The target is a glyoxalase from Streptococcus, possibly a single domain of it: MTNRGLGSINATLLVTDIEKSRFFYESLLKLKVQYEFYDGRLICYSWGNSDEIILRISQVEEEELASLPKPLGTGVEFILNVGRGYQYAPGSFEKHGYPFIWDGCLVAYDPDGYKWMLAG

The starting binder is an 85-residue minibinder: MSKKEFFVLLAEKGNLEKYKKIAEFMKKNYPDDYEVKLFVKEYEKHKDDPKKIEKILEEFMINLVHNFKKLPEEHRKEIIEILKS

This is the structural model for those sequences.
């Protein structure tokens, strides 16, 4: 067995407004949409030239949302390794007027409060 | 079995009856998994629309390809056995 047997994790994030979330992940973070399953109820993302799914998002229904702890995204922080180009990550955020913090890397929150850091 | 090899096996041996059997296997073994629960909701919502059911089953199987290597070996073997049956 090759070292490709090392474990990997991807996440499915529950979101409240799929269109706002898609803007964040696709236009700001520049993730690539690999699949839109179940008429857009599940969006699967990859990064760069890879076809590996690293993130999925799904809109939670109102009944399910009512039973979940709020705010969403509590207790978790995500890092996207974008390589040496991480210093240019603010460009899309600045272009669209979307809030971010620079703390050695870009730090931003998606529309539901999921924290993301774009590092190299 | 690699993701590519599983895709090939699906293309060569898969059909809707086998996809239903694999979906039932996943429902039994992963009832609390969000993606399995989402599939179940979408399937039930459209159960009277054969074309939508076909698409939903195919999408479930494609999503399973990307998760296949994370499954325990015994579960991977069962899914392969269903496809090869």
């Amino acid at each position: 067995m090759t070292n490709r047997g090392l474990g990997s994790i991807n996440a499915t994030l529950l979101v409240t407004d799929i269109e706002k979330s898609r803007f964040f992940y696709e236009s700001l973070l520049k993730l690539k949409v690999q699949y839109e399953f179940y008429d857009g109820r599940l969006i699967c993302y990859s990064w760069g030239n890879s076809d590996e799914i690293i993130l999925r998002i799904s809109q939670v229904e109102e009944e399910e949302l009512a039973s979940l702890p709020k705010p969403l995204g509590t207790g978790v922080e995500f890092i996207l390794n974008v390589g040496r180009g991480y210093q240019y990550a603010p460009g899309s955020f600045e272009k669209h007027g979307y809030p971010f913090i620079w703390d050695g890397c870009l730090v931003a929150y998606d529309p539901d409060g999921y924290k993301w850091m774009l590092a190299g | 079995m690699s993701k590519k090899e599983f895709f090939v096996l699906l293309a060569e041996k898969g059909n809707l009856e086998k996809y239903k059997k694999i979906a039932e296997f996943m429902k039994k073994n992963y009832p609390d998994d969000y993606e399995v629960k989402l599939f179940v909701k979408e399937y039930e919502k459209h159960k009277d629309d054969p074309k939508k059911i076909e698409k939903i089953l195919e999408e479930f199987m494609i999503n399973l390809v990307h998760n296949f290597k994370k499954l325990p070996e015994e579960h991977r073997k069962e899914i392969i056995e269903i496809l090869k049956s």

The site is mostly beta strand and loop. It offers aromatic side chains (Y35, F37, Y38), aliphatic ones (L14, L42, I53), arginines (R41, R56) and acids (D39, D51, E52). The binder meets it mainly with helices 3 and 4. Every structure and binding effect here is a computed prediction, not a measurement. Each design edits the baseline, the best binder so far.

Q: Binder K41 pairs with target E64, K45 sits near the like-charged target R41, F60 grazes target Y38, and K69 has no steady partner. True or false: K41T+K45A+F60Y+K69F is predicted to make a weaker binder.

A: True, it is predicted to be far weaker, with no reliable placement on the target. The lost salt bridge may matter, but no edit can be singled out.

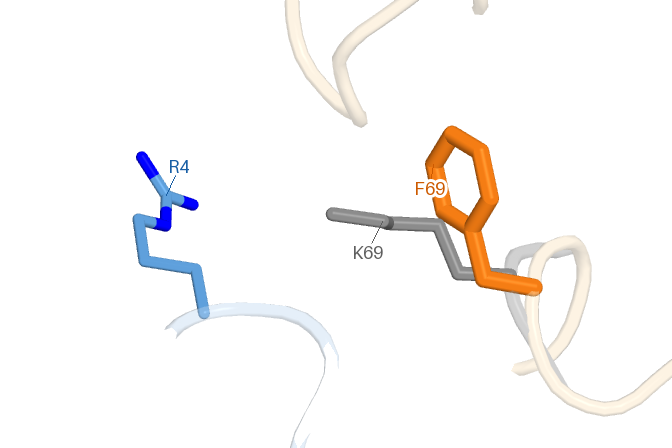
K69F near target R4, overlaid on the earlier pose, with the old side chain gray, the new one orange and the target blue. The close-ups each come from a single predicted structure, whose polar contacts are dashed; some don't hold up in repeat predictions, and the text doesn't count them.

Q: Binder Y34 lies against target T12, L14 and S58, while binder L38, F39 and E59 all touch target Y38. Would Y34L+L38F+F39Y+E59D be predicted to bind more weakly than the baseline, or more strongly?

A: Much more weakly, most likely. No convincing complex emerges, perhaps because so much packing is reshaped at once.

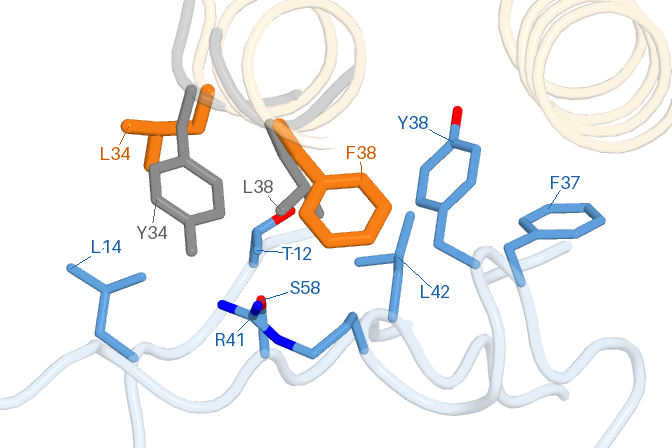
Y34L and L38F overlaid on the earlier pose, with target T12, L14, Y38 and L42.

Q: Binder E42, on helix 3, rests on target Y38 and forms a salt bridge with R41. Up, down or flat: what does E42D do to modelled binding?

A: Sharply down in the prediction, and the docking becomes uncertain. Aspartate keeps the charge but is one carbon shorter, so it may cover Y38 poorly.

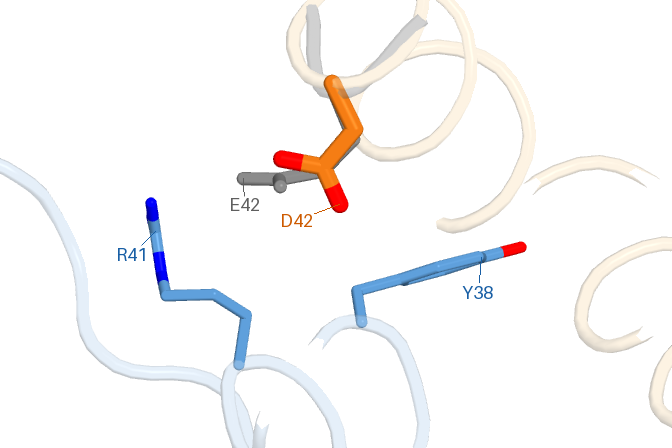
E42D overlaid on the earlier pose, with target Y38 and R41.

Q: Binder K70, on helix 4, only brushes target N10. Tell me whether K70Q affects computed binding.

A: It seems to: predicted binding improves. Q70 hydrogen-bonds to target S8, and a neutral amide probably suits this polar loop better than lysine does. This design becomes the baseline.

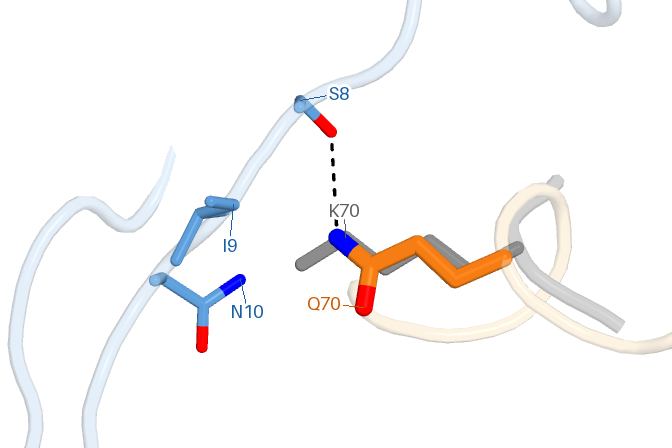
K70Q with target S8, I9 and N10.

Q: Binder E42 contacts target Y38 and R41. Is predicted binding gained or reduced with E42H?

A: Neither; it is expected to stay about the same. H42 keeps Y38 and hydrogen-bonds to target D39, and binder F39 settles against Y38. These gains may offset the salt bridges lost from binder positions 41, 42 and 55. The baseline stays.

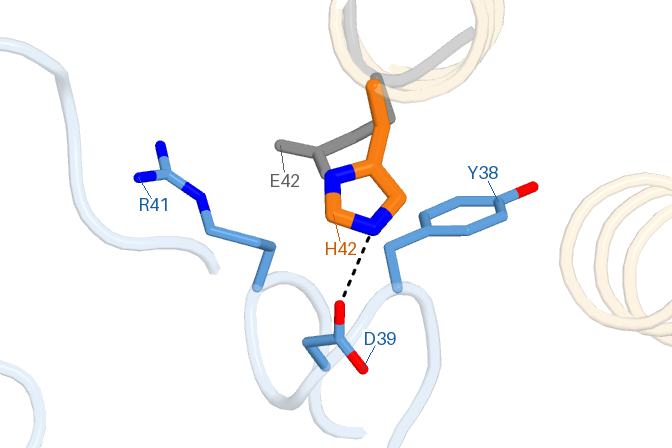
E42H with target Y38, D39 and R41.

Q: Binder K3 pairs with target D51 and E52, F7 skims target Y35, Y34 covers target L14, and E59 lies on target F37 and Y38. Should I expect K3I+F7Y+Y34R+E59K to boost binding?

A: No, expect a steep decline, with no trustworthy binding mode. Removing a charge pair and disturbing packed positions could each contribute.

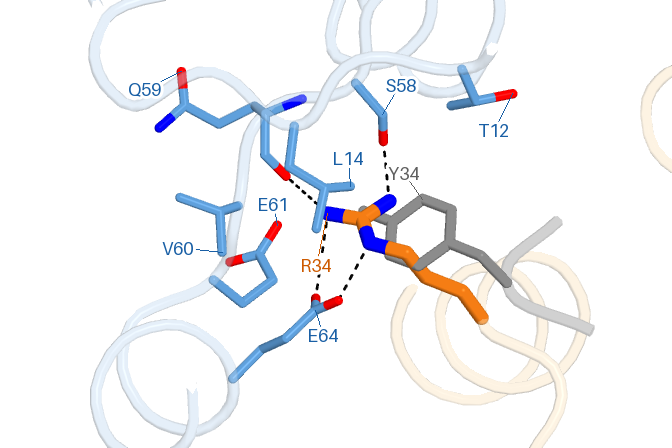
Y34R with target T12, L14 and S58.

Q: Binder Y34 touches target T12 and L14 and hydrogen-bonds to S58. True or false: Y34P weakens modelled binding.

A: True, and the predicted loss is large. P34 keeps only L14, and contacts shift elsewhere, with binder K3 losing target D51. Proline lacks tyrosine's reach and hydroxyl, and may also distort helix 3.

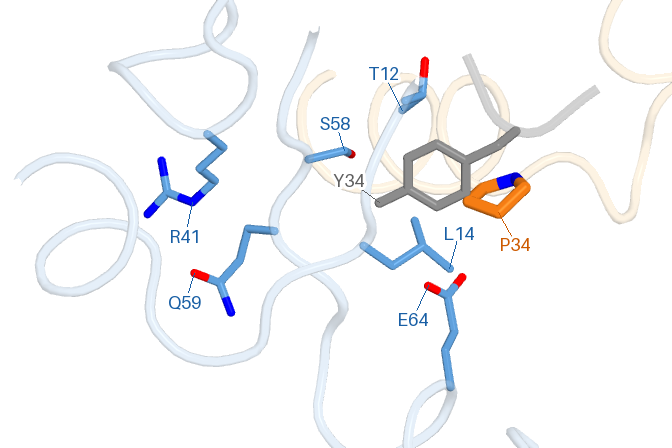
Y34P with target T12, L14 and S58.

Q: Binder M1 has no regular partner, E35 bonds to target T12 and R56, K41 to target E64, and Q70 to target S8. Would M1Q+E35Q+K41D+Q70R be expected to bind more weakly or more strongly?

A: Far more weakly, most likely, and its position on the target is unresolved. The edits remove salt-bridging charges and the amide at 70, but their effects cannot be separated.

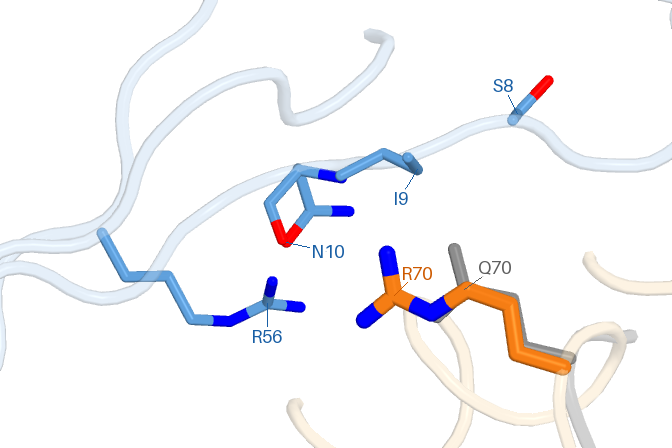
Q70R with target S8, N10 and R56.

Q: Binder K3, on helix 1, forms salt bridges with target D51 and E52. Up, down or flat for K3E?

A: Down, by the prediction. E3 holds no lasting contact, presumably because the acidic loop repels it.

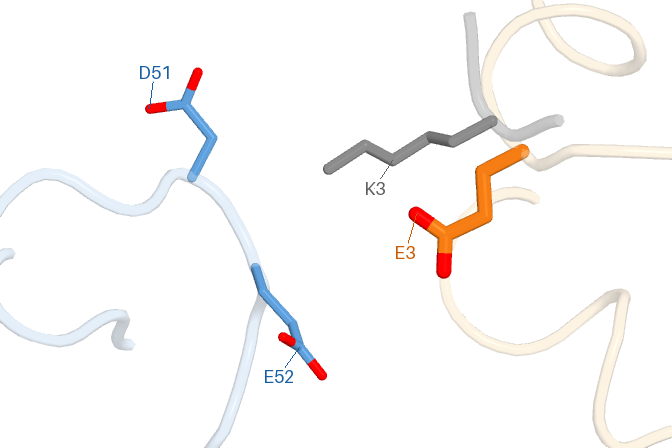
K3E with target D51 and E52.

Q: Binder E59, on helix 4, lies against target F37 and Y38 and hydrogen-bonds to the Y38 backbone. Tell me whether E59K affects predicted binding.

A: It seems to: modelled binding weakens greatly, and no dependable complex is found. Glutamate probably accepts a hydrogen bond from the backbone NH, which lysine's side chain cannot do.

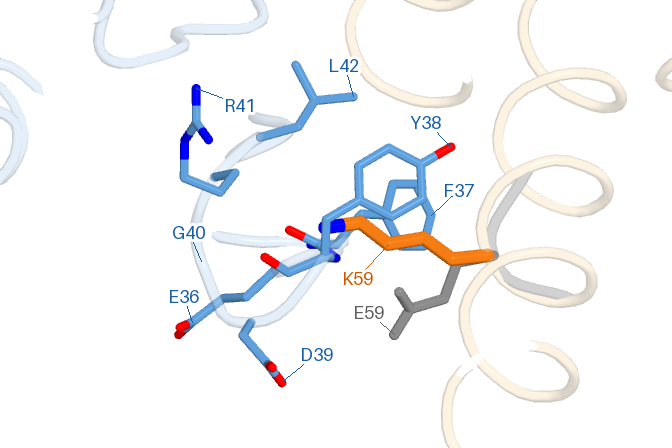
E59K overlaid on the earlier pose, with target F37, Y38 and D39.

Q: Binder E35 bonds to target T12 and R56, E42 meets target Y38 and R41, D48 sits free in a loop, and N63 touches target F37 and R56. Is computed binding gained or reduced with E35V+E42H+D48N+N63D?

A: Gained, according to the prediction. V35 nestles against target T12, L42 and R56, while D63 keeps F37 and takes over the salt bridge to R56. H42 bonds to target D39, and N48 stays free. Binder Y34 and F60 also gain hydrogen bonds, to target Q59 and Y38. Moving the acid may free position 35 for nonpolar packing, though this design alone cannot assign credit. All four edits enter the baseline.

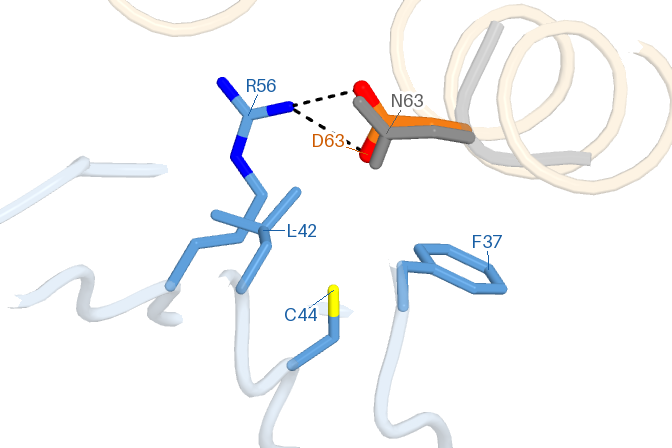
N63D with target F37, L42 and R56.

Q: Binder K3 pairs with target D51 and E52, H42 bonds to target D39, F60's backbone to target Y38, and H66 to target Y35. Should I expect K3R+H42K+F60Y+H66R to boost binding?

A: No, expect a large drop, with no credible docking. Long basic side chains may fit poorly where the histidine rings sat, but the cause is not isolated.

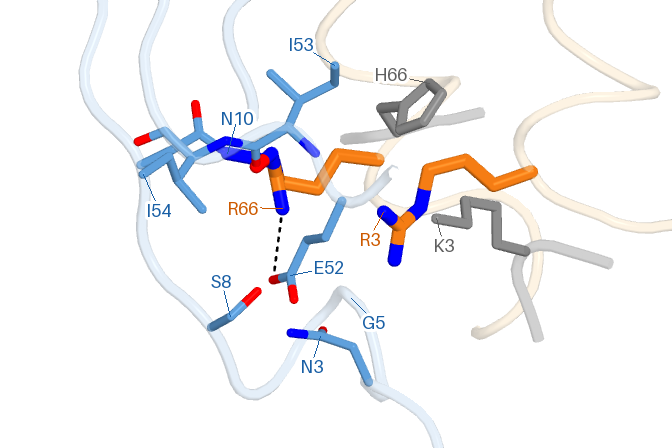
H66R and K3R with target N10, E52 and I53.

Q: Binder N67, on helix 4, hydrogen-bonds to target N10. True or false: N67T is expected to make a weaker binder.

A: True, as modelled. T67 only grazes target N10 and R56, probably because threonine is too short to keep the bond.

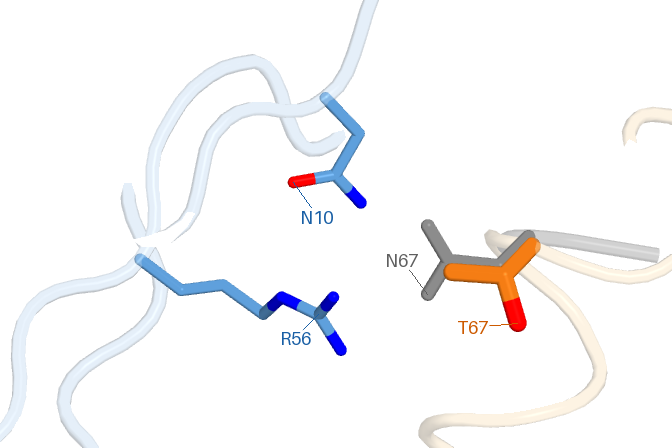
N67T with target N10 and R56.

Q: Binder V35 sits against target T12, L42 and R56. Would V35E be predicted to bind more weakly or more strongly?

A: More weakly, most likely, although E35 regains its hydrogen bond to T12 and salt bridge to R56. Binder Y34 loses its bond to target Q59. With binder D63 already pairing with R56, nonpolar packing appears more useful here than another acid.

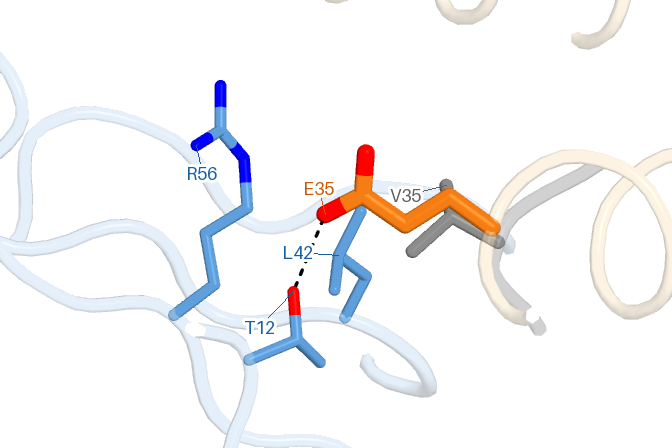
V35E with target T12, L42 and R56.

Q: Binder L38 touches target Y38 and R41, H42 bonds to target D39, H66 to target Y35, and N67 to target N10. Up, down or flat for L38M+H42F+H66Y+N67E?

A: Far down, in the model. M38 and F42 add packing and E67 pairs with target R56, but the hydrogen bonds to D39, Y35 and N10 vanish, as does binder K3's link to D51. The added contacts apparently cannot make up for these.

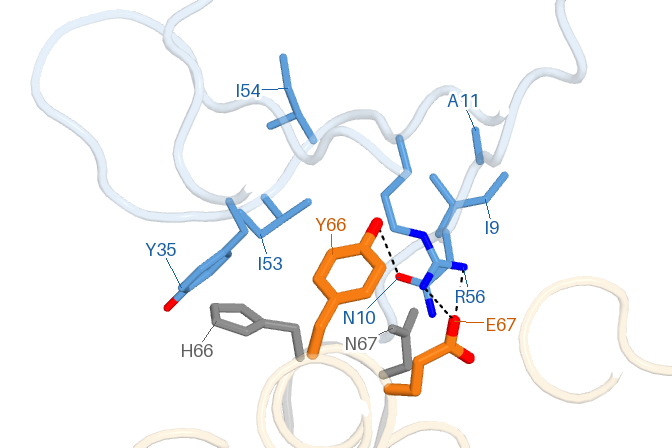
H66Y and N67E with target N10, Y35, I53 and R56.

Q: Binder F39 rests on target Y38, N67 bonds to target N10, K69 brushes target R4, and Q70 bonds to the target S8 backbone. Tell me whether F39Y+N67V+K69M+Q70E affects modelled binding.

A: It seems to: predicted binding falls steeply. E70 still bonds to S8, but Y39 hardly reaches Y38, and V67 and M69 have no stable partners. Losing the N10 bond plausibly contributes, as with N67T.

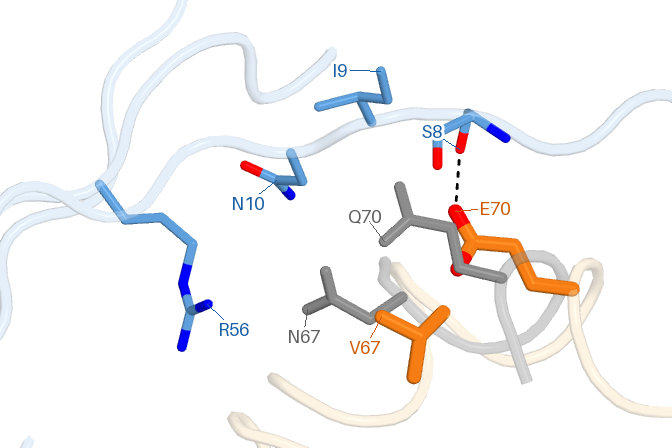
Q70E and N67V with target S8, N10 and R56.

Q: Binder I62, on helix 4, lies against target Y35 and F37. Is computed binding gained or reduced with I62Y?

A: Reduced, in the prediction. Y62 keeps only F37, and binder Y34 loses its bond to target Q59. The larger ring may not fit where isoleucine did.

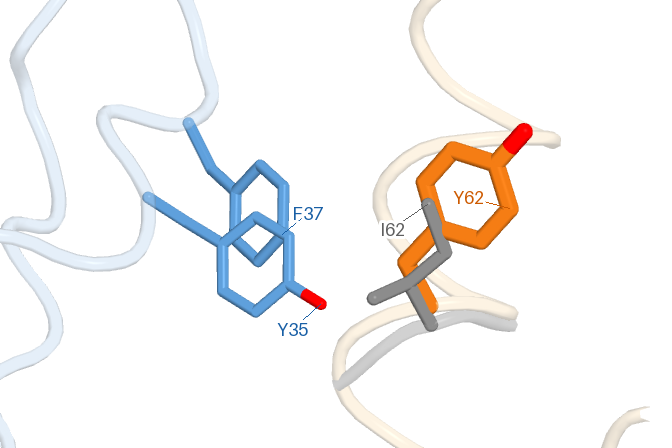
I62Y with target Y35 and F37.

Q: Binder F7 skims target Y35, Y34 bonds to the target Q59 backbone, F39 rests on target Y38, and H42 bonds to target D39. Should I expect F7Q+Y34F+F39L+H42E to boost binding?

A: No, expect a decline. F34 keeps its packing but has no hydroxyl for Q59, L39 slips from Y38, and Q7 finds no partner. E42 trades target D39 for R41, an exchange that was neutral earlier, so the other edits seem likelier causes.

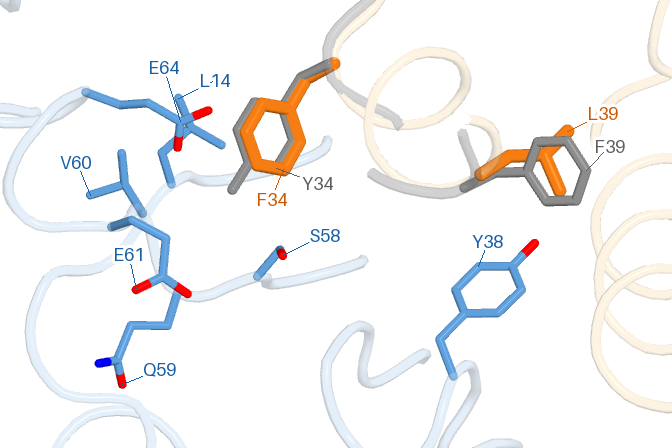
Y34F and F39L with target L14, Y38, S58 and Q59.

The best design carries E35V+E42H+D48N+N63D+K70Q, has a confidently modelled interface, and is predicted to bind far better than the start: MSKKEFFVLLAEKGNLEKYKKIAEFMKKNYPDDYVVKLFVKHYEKHKNDPKKIEKILEEFMIDLVHNFKQLPEEHRKEIIEILKS

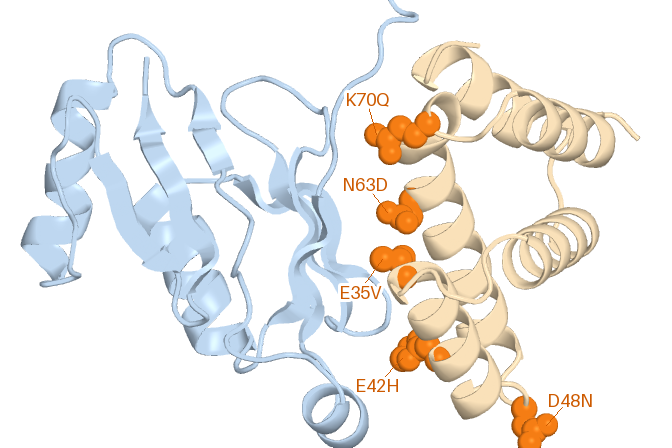
The final complex, with the target pale blue, the binder pale orange and the changed side chains as orange spheres.

The predictions favor a binder that covers the target's aromatic stretch with snug side chains. Binder L38, F39, H42, I56 and E59 surround target Y38, and I62 and H66 meet target Y35. Position 59 appears to need an acceptor for the Y38 backbone, 62 a compact hydrophobic group, and 34 a tyrosine that reaches target L14, S58 and Q59. Position 42 takes histidine or glutamate.

Around target R56, the favored arrangement is valine at binder 35 with aspartate at 63, though the aspartate is never tested alone. At the edges, the predictions favor lysine at binder 3 for target D51 and E52, and amides at 67 and 70 for target N10 and S8. They argue against reversing the charge at 3 or 59, proline at 34, aspartate at 42, tyrosine at 62 and threonine at 67.